# Designing a nanobody against a putative nucleoside 2-deoxyribosyltransferase

How can one binder complement a surface that mixes aromatic rings, exposed backbone and charges of both signs? That was the problem posed by a patch of helices and loops on a putative nucleoside 2-deoxyribosyltransferase. Burying such a surface displaces water from its polar groups, which then need new partners. Every structure and binding outcome here came from computation, not from experiment.

Target sequence, possibly one domain of the protein: MKVYIAAGLFTIGQRITNELIYDKLKSKIPNLEIYLPQKNEAINSKENFADSVMIFRADYAELSNSDFLIAVLDDMDHGMLVELGIMFEQGKRIFALASDIRTQGRDNKQKYEAFLKDPFELQWQYFNLFAIGAIKESGGGIYTNIDDLVKAVKEYVEGTN

Starting nanobody sequence: QVQLVESGGGLVQPGGSLRLSCAASGFISEVRSMGWYRQAPGKQRELVARFTRSRLAAYADSVKGRFTISGDNAKNTVYLQMNSLKPEDTAVYYCNAYIRARGSRPGADKYWGQGTQVTVSS

This is the structural model for those sequences.
Amino acid sequence: MKVYIAAGLFTIGQRITNELIYDKLKSKIPNLEIYLPQKNEAINSKENFADSVMIFRADYAELSNSDFLIAVLDDMDHGMLVELGIMFEQGKRIFALASDIRTQGRDNKQKYEAFLKDPFELQWQYFNLFAIGAIKESGGGIYTNIDDLVKAVKEYVEGTN
Amino acid sequence: QVQLVESGGGLVQPGGSLRLSCAASGFISEVRSMGWYRQAPGKQRELVARFTRSRLAAYADSVKGRFTISGDNAKNTVYLQMNSLKPEDTAVYYCNAYIRARGSRPGADKYWGQGTQVTVSS
């Protein structure tokens, strides 16, 4: 079984997060084949040229060769959202990480009161609801930490044979 | 019960053509995507082509320009037209699909056919 990790990959923090997910998956699910775009030497070679259609077709081929998706929702990366939509349309499950700490404190009454008084006092992380809907409709899930994400992926991989 | 049935395999000379078919049947709510994989003796199963309702297909590099995947959504059927066949195309070809079965949990599940042999030999 093969997973595609869809995430932003431009900042140091993004790349470190993606490597941590990769390492935890390998540790807990050693037979899982993992595609992590930032490790693809052919795409990153200075001697290669690829226009937008060539990049899209290469990524579309890698997505099509993968059985399911892990989506890192942090930063709502535009490329990740396109990959998410493609995998949903292919009928593949999407497991998502939403690690922003502003997903906590939903029972805090003062946060609700602040927002009621002023719309610019929104205290929680915003998510694009169309993306959230696609994840839920895929039969996957949304997790707030890497350990819960990896546990859900392991259950899926082992339950699928 | 969902089933995938392949047909159209056989023996063909190098440079020849074959057309594979795969039909999905059973208690199906929706077919999301269908594809073809192949496995040569002693090798891992590899994706050959995948097709979705968007009609954009994905191909392995080794078959681009020679193979064409297409589908008939009304029949839940996918086809693989294989032209300019080479000895290295010799393998068991498997149909694969992501299907939401009637009465199943949310999401689609992966299904496999039994395989059809393609042999390219002089």

Residues are numbered sequentially along each chain, not by an antibody scheme. All substitutions were in the binder, and each design was built on and compared with the running best, initially the starting nanobody.

## 1. A57T and A108T

A57 in CDR2 grazed target Y60, and A108 in CDR3 rested against target G91. With threonine at both positions, predicted affinity fell, and the pair was dropped.

The complex could not be modelled reliably, so no new contacts could be read. Threonine branches close to the backbone and may have crowded either position.

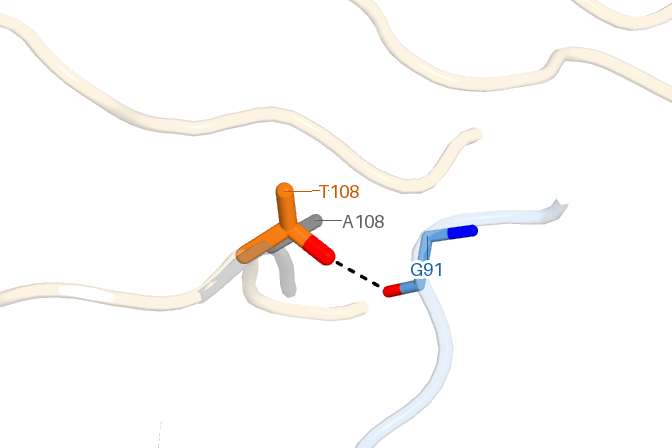
A108T beside target G91, with the old side chain in gray, the new one in orange and target residues in blue. These views use one predicted model apiece and draw its polar contacts as dashes; the text counts only contacts that most of the models share.

## 2. R105P and P106K

In CDR3, R105 lay near the like charge of target R93, while P106 brushed target R93 and G139. Predicted binding was essentially unchanged, and the running best stayed.

P105 made no steady contact, whereas K106 lay against target R93. The unfavorable pairing of positive charges had apparently just moved along the loop.

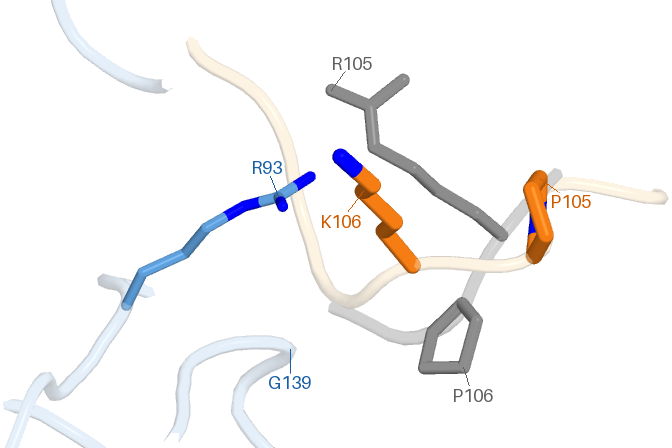
R105P and P106K with target R93 and G139.

## 3. R32G and P106F

R32 in CDR1 hydrogen-bonded to the backbone of target F88 and leaned on target F88 and G91; P106 was at the edge of the interface. These substitutions were predicted to impair binding and were discarded.

No dependable binding geometry emerged. Glycine cannot replace arginine's reach or hydrogen bonding, a plausible cost, although F106 may have contributed.

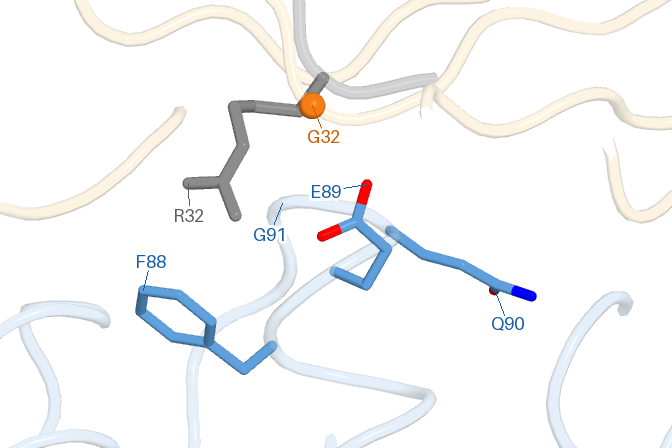
R32G with target F88, E89, Q90 and G91.

## 4. S33N and T52R

S33 in CDR1 and T52 in CDR2 both sat against target Q90, with S33 hydrogen-bonding to its backbone. Predicted binding was weaker, so neither substitution was kept.

The binder's placement became uncertain. Two small hydroxyl side chains had been enlarged around the same target residue, perhaps beyond the available space.

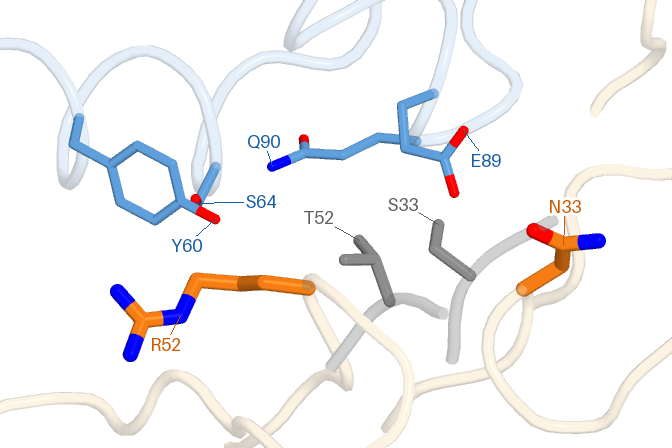
S33N and T52R with target Y60, S64, E89 and Q90.

## 5. S33D and S54D

S33 supplied its hydrogen bond to the target Q90 backbone, and S54 in CDR2 lightly touched target Y60. Two aspartates lowered predicted affinity and were set aside.

The modelled complex was unreliable. Ionized aspartate cannot donate a side-chain hydrogen bond as serine does, and nearby target E89 may have repelled the added charge.

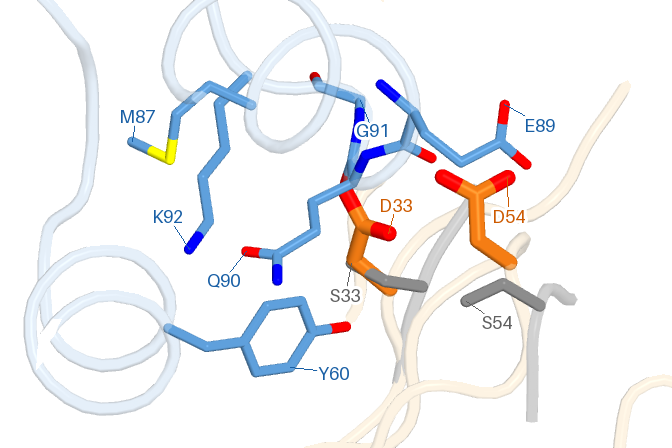
S33D and S54D laid onto the earlier design's pose, with target Y60, E89, Q90 and their neighbors.

## 6. R32T and L56Q

R32 reached the target F88 backbone, while L56 in CDR2 nestled against target F56 and Y60. The pair was predicted to impair binding, leaving the running best in place.

No trustworthy arrangement was found. Threonine was probably too short to stand in for arginine, and glutamine brought a polar amide to an aromatic patch; either could explain the loss.

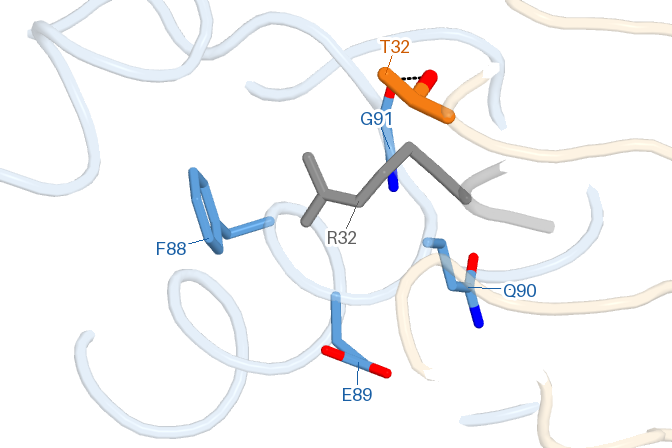
R32T with target F88, E89, Q90 and G91.

## 7. S54K and A108Y

S54 skimmed target Y60, and the methyl group of A108 met target G91. Predicted affinity fell, and the design was not pursued.

Its interface could not be defined with confidence. Both replacements were much larger, and a tyrosine ring may have been hard to fit so near the target backbone.

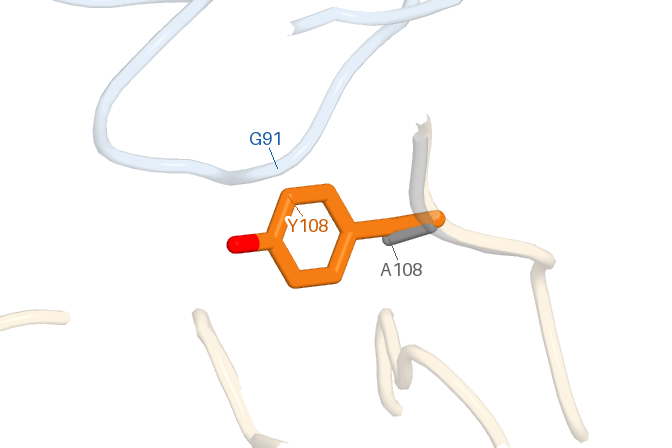
A108Y beside target G91.

## 8. R53K and A108P

R53 in CDR2 made only glancing contact with target E89, and A108 lay against target G91. Predicted binding held about level, and neither substitution was adopted.

K53 and P108 preserved those contacts. Elsewhere, R105 settled against target R93 and Y156, and the P106 backbone hydrogen-bonded to target R93. Position 108 thus tolerated a compact ring, but the extra contacts brought no evident gain.

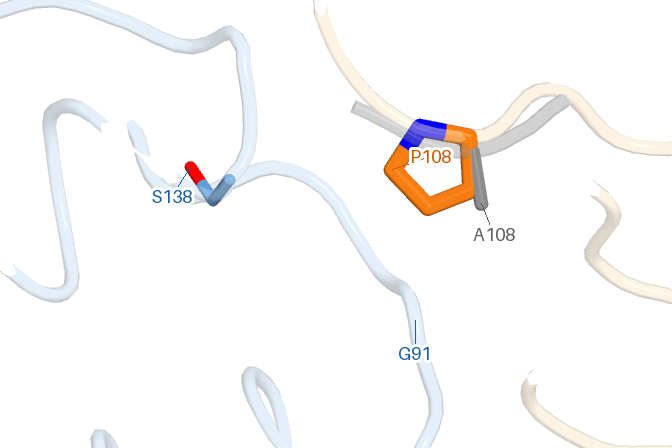
A108P with target G91 and S138.

## 9. R32H and Y98K

R32 engaged target F88 and G91. Y98 in CDR3 hydrogen-bonded to target D67 and covered target G91 and K92. This design had weaker predicted binding and was dropped.

The binder had no well-defined position. Histidine lacks arginine's length, while lysine removed an aromatic surface and may have been repelled by target K92. Every design replacing R32 had lost ground, though always with a second substitution.

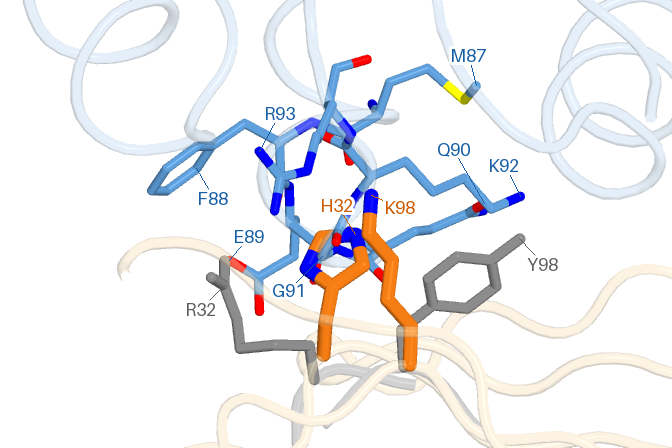
R32H and Y98K laid onto the earlier design's pose, with target residues M87 through R93.

## 10. S54A and A108T

S54 had a marginal contact with target Y60, and A108 abutted target G91. Predicted affinity dropped, so the starting nanobody remained the running best.

The model gave no usable contacts. Designs 1 and 10 shared T108, suggesting that it suited the starting interface poorly, although it was not tested alone.

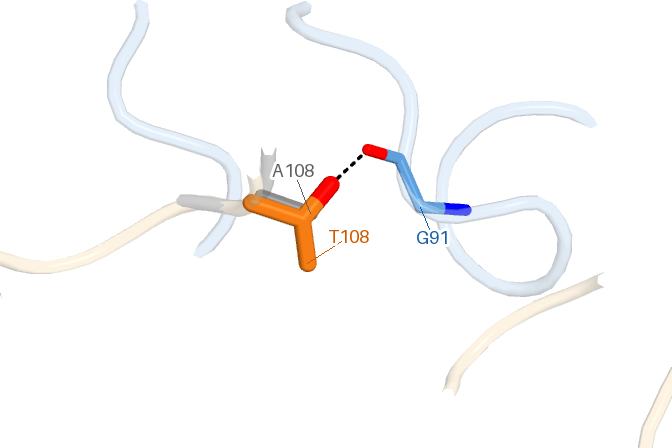
A108T next to target G91.

## 11. R50Q and A58Y

In CDR2, R50 lay against target S64 and hydrogen-bonded to its backbone, but also approached the positive target K92. A58 touched target Y60. Predicted affinity rose, and this design became the running best.

Q50 only grazed the target, while Y58 spread across target Y60, A61 and S64 on a helix. Relieved repulsion and broader packing could both have helped. The interface also shifted: T52 met target E89, S54 hydrogen-bonded to it through backbone and side chain, L56 left target F56, and A108 loosened from target G91.

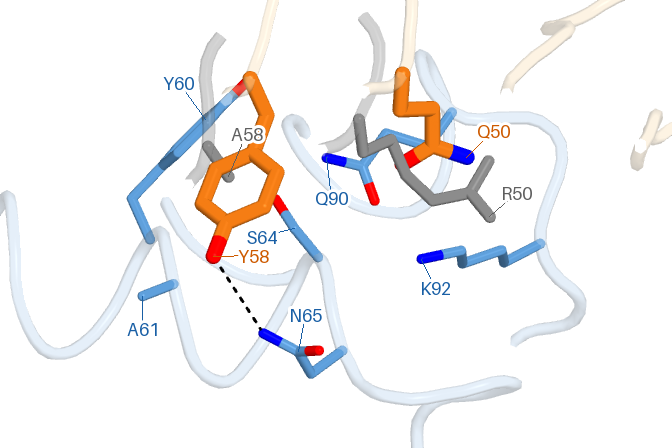
R50Q and A58Y with target Y60, A61, S64, N65, Q90 and K92.

## 12. P106R and A108N

In the running best, the P106 backbone hydrogen-bonded to target R93, and A108 brushed target G91, R93 and S138. The substitutions were predicted to impair binding and were not retained.

The complex was too uncertain to interpret. Asparagine may have fitted poorly near the target backbone, or arginine may have been unfavorable in this combination.

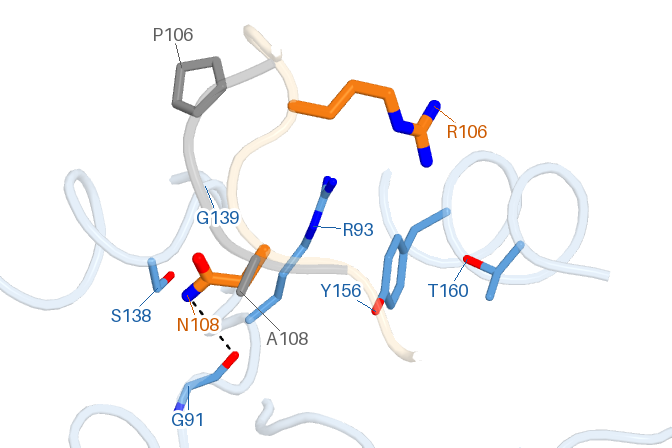
P106R and A108N with target G91, R93, S138, G139 and nearby residues.

## 13. S104K and P106R

S104 in CDR3 had no persistent target contact, while P106 made its backbone hydrogen bond to target R93. Predicted affinity hardly moved, and design 11 remained the running best.

R106 lay along target K136 and E137, G107 formed a backbone-to-backbone hydrogen bond with target E137, and R105 left target R93. K104 now approached that same positive residue, possibly offsetting the gains. R106 was evidently tolerable, which cast suspicion on N108 in design 12.

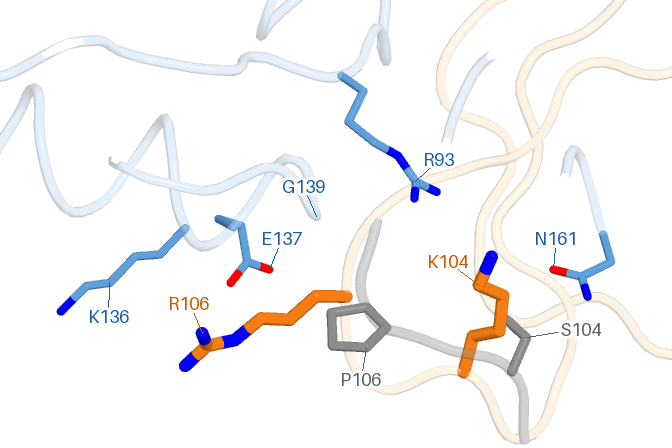
S104K and P106R with target R93, K136, E137 and G139.

## 14. S54A and R55G

S54 lay against target E89 and hydrogen-bonded to it through both backbone and hydroxyl. Its CDR2 neighbor R55 had no steady contact. Predicted binding was stronger, and both substitutions were carried forward.

A54 kept the backbone hydrogen bond, so the hydroxyl appeared dispensable; G55 made no lasting contact. The contacts did not explain the gain, though glycine may have eased the loop's turn. S54A had also appeared in design 10, with a different partner and background.

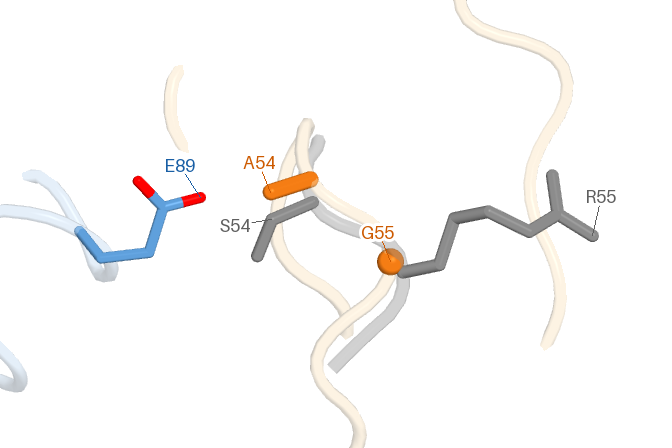
S54A and R55G near target E89.

## 15. A57K and P106R

A57 just reached target Y60, and the P106 backbone was hydrogen-bonded to target R93. Together the substitutions were predicted to improve binding, giving a new running best.

K57 hydrogen-bonded to target Y60 through its backbone, and L56 gained contact with target E89. R106 took over from R105 as the positive charge near target R93. Better seating of CDR2 was a plausible explanation, but K57 was not isolated.

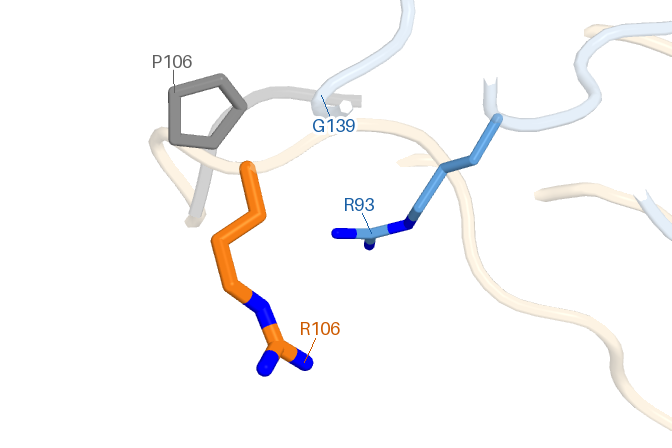
P106R with target R93 and G139.

## 16. S104K and A108T

S104 had no regular partner, and A108 lightly touched target G91, R93 and S138. Predicted affinity rose, and the pair entered the running best.

T108 hydrogen-bonded to the target G91 backbone and, through its own backbone, to target R93. As in design 13, K104 approached target R93, R106 lay along target K136 and E137, and G107 bonded to the target E137 backbone. R100 lost its own hydrogen bond to that backbone.

The new bonds may have outweighed the repulsion at K104. Since T108 had accompanied losses in designs 1 and 10, its value probably depended on the surrounding substitutions.

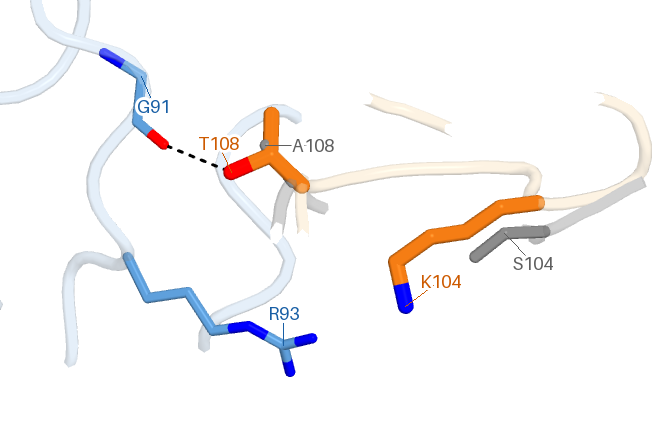
S104K and A108T with target G91 and R93.

## 17. Y58V and T108G

Y58 covered target Y60, A61 and S64 and by now also hydrogen-bonded to target N65. T108 was bonded to target G91 and R93. Predicted affinity fell sharply, and the design was rejected.

No credible complex remained. Valine lacks tyrosine's broad ring and hydroxyl, while glycine removed threonine's hydroxyl and added flexibility. Two separate anchors were probably weakened at once, in unknown proportions.

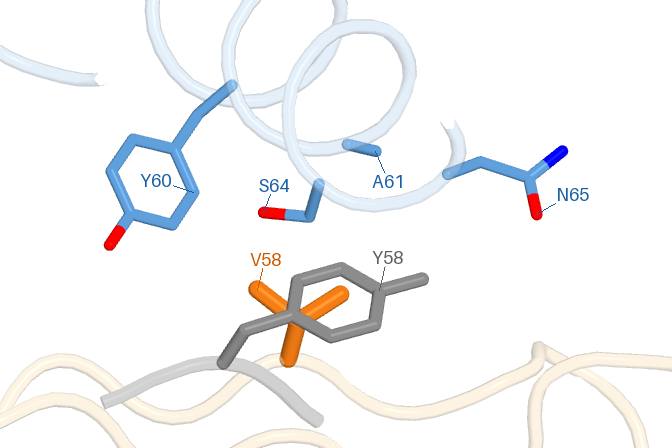
Y58V with target Y60, A61, S64 and N65.

## 18. A101P and R102E

Neither A101 nor R102 in CDR3 contacted the target consistently. Predicted binding stayed about the same, and the running best was unchanged.

P101 and E102 likewise found no partners. A backbone restraint and a charge reversal were tolerated together, probably because both lay away from the interface.

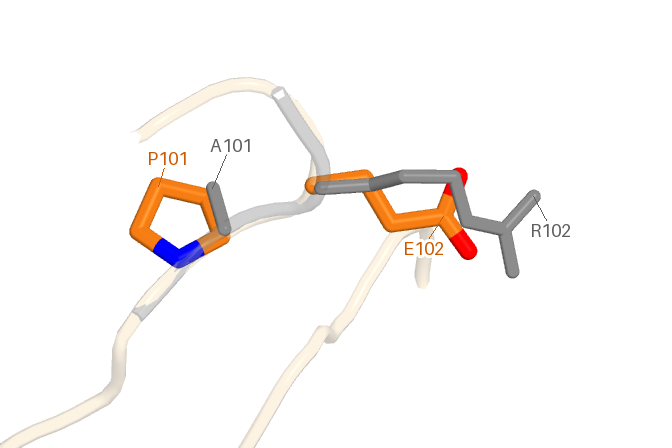
A101P and R102E, with no target residue close enough to be drawn.

## What this target wants from a binder

Design 16 was the overall best, carrying R50Q, S54A, R55G, A57K, A58Y, S104K, P106R and A108T. Its predicted binding was far stronger than that of the starting nanobody, and its interface was modelled with confidence.

Final sequence: QVQLVESGGGLVQPGGSLRLSCAASGFISEVRSMGWYRQAPGKQRELVAQFTRAGLKYYADSVKGRFTISGDNAKNTVYLQMNSLKPEDTAVYYCNAYIRARGKRRGTDKYWGQGTQVTVSS

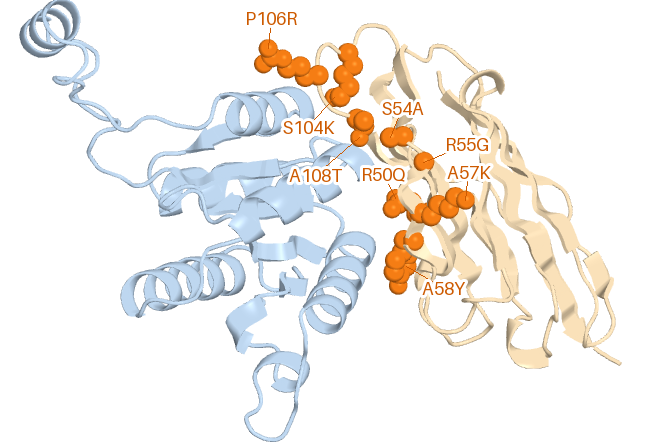
The whole final complex, with the target in pale blue, the binder in pale orange and side chains that differ from the start as orange spheres.

The predictions favored broad packing on the target helix bearing Y60, A61, S64 and N65. Binder Y58 supplied an aromatic ring and a hydroxyl, supported by the hydrophobic L56, framework L47 and the backbone of K57. Neutral glutamine at binder position 50 avoided a like-charge pairing with target K92.

Along target F88 to G91, they favored hydrogen-bond donors of suitable reach. Binder R32 bonded to the target F88 backbone and formed a salt bridge with target E89. Small residues sat close in: binder S33 at target Q90, T52 and A54 at target E89, and, once the surrounding interface had changed, T108 at target G91, beside the ring of binder Y98.

At the margins, binder D109 paired with target R93, and binder K110 with target D67. Binder R106 and G107 added packing and backbone bonding around target E137, while positions 101 and 102 appeared permissive.

The predictions argued against shortening binder R32, enlarging S33 or T52, removing the rings of Y58 or Y98, or placing tyrosine, asparagine or glycine at 108. Because substitutions always came in pairs, these were inferred preferences, and each could depend on the rest of the interface.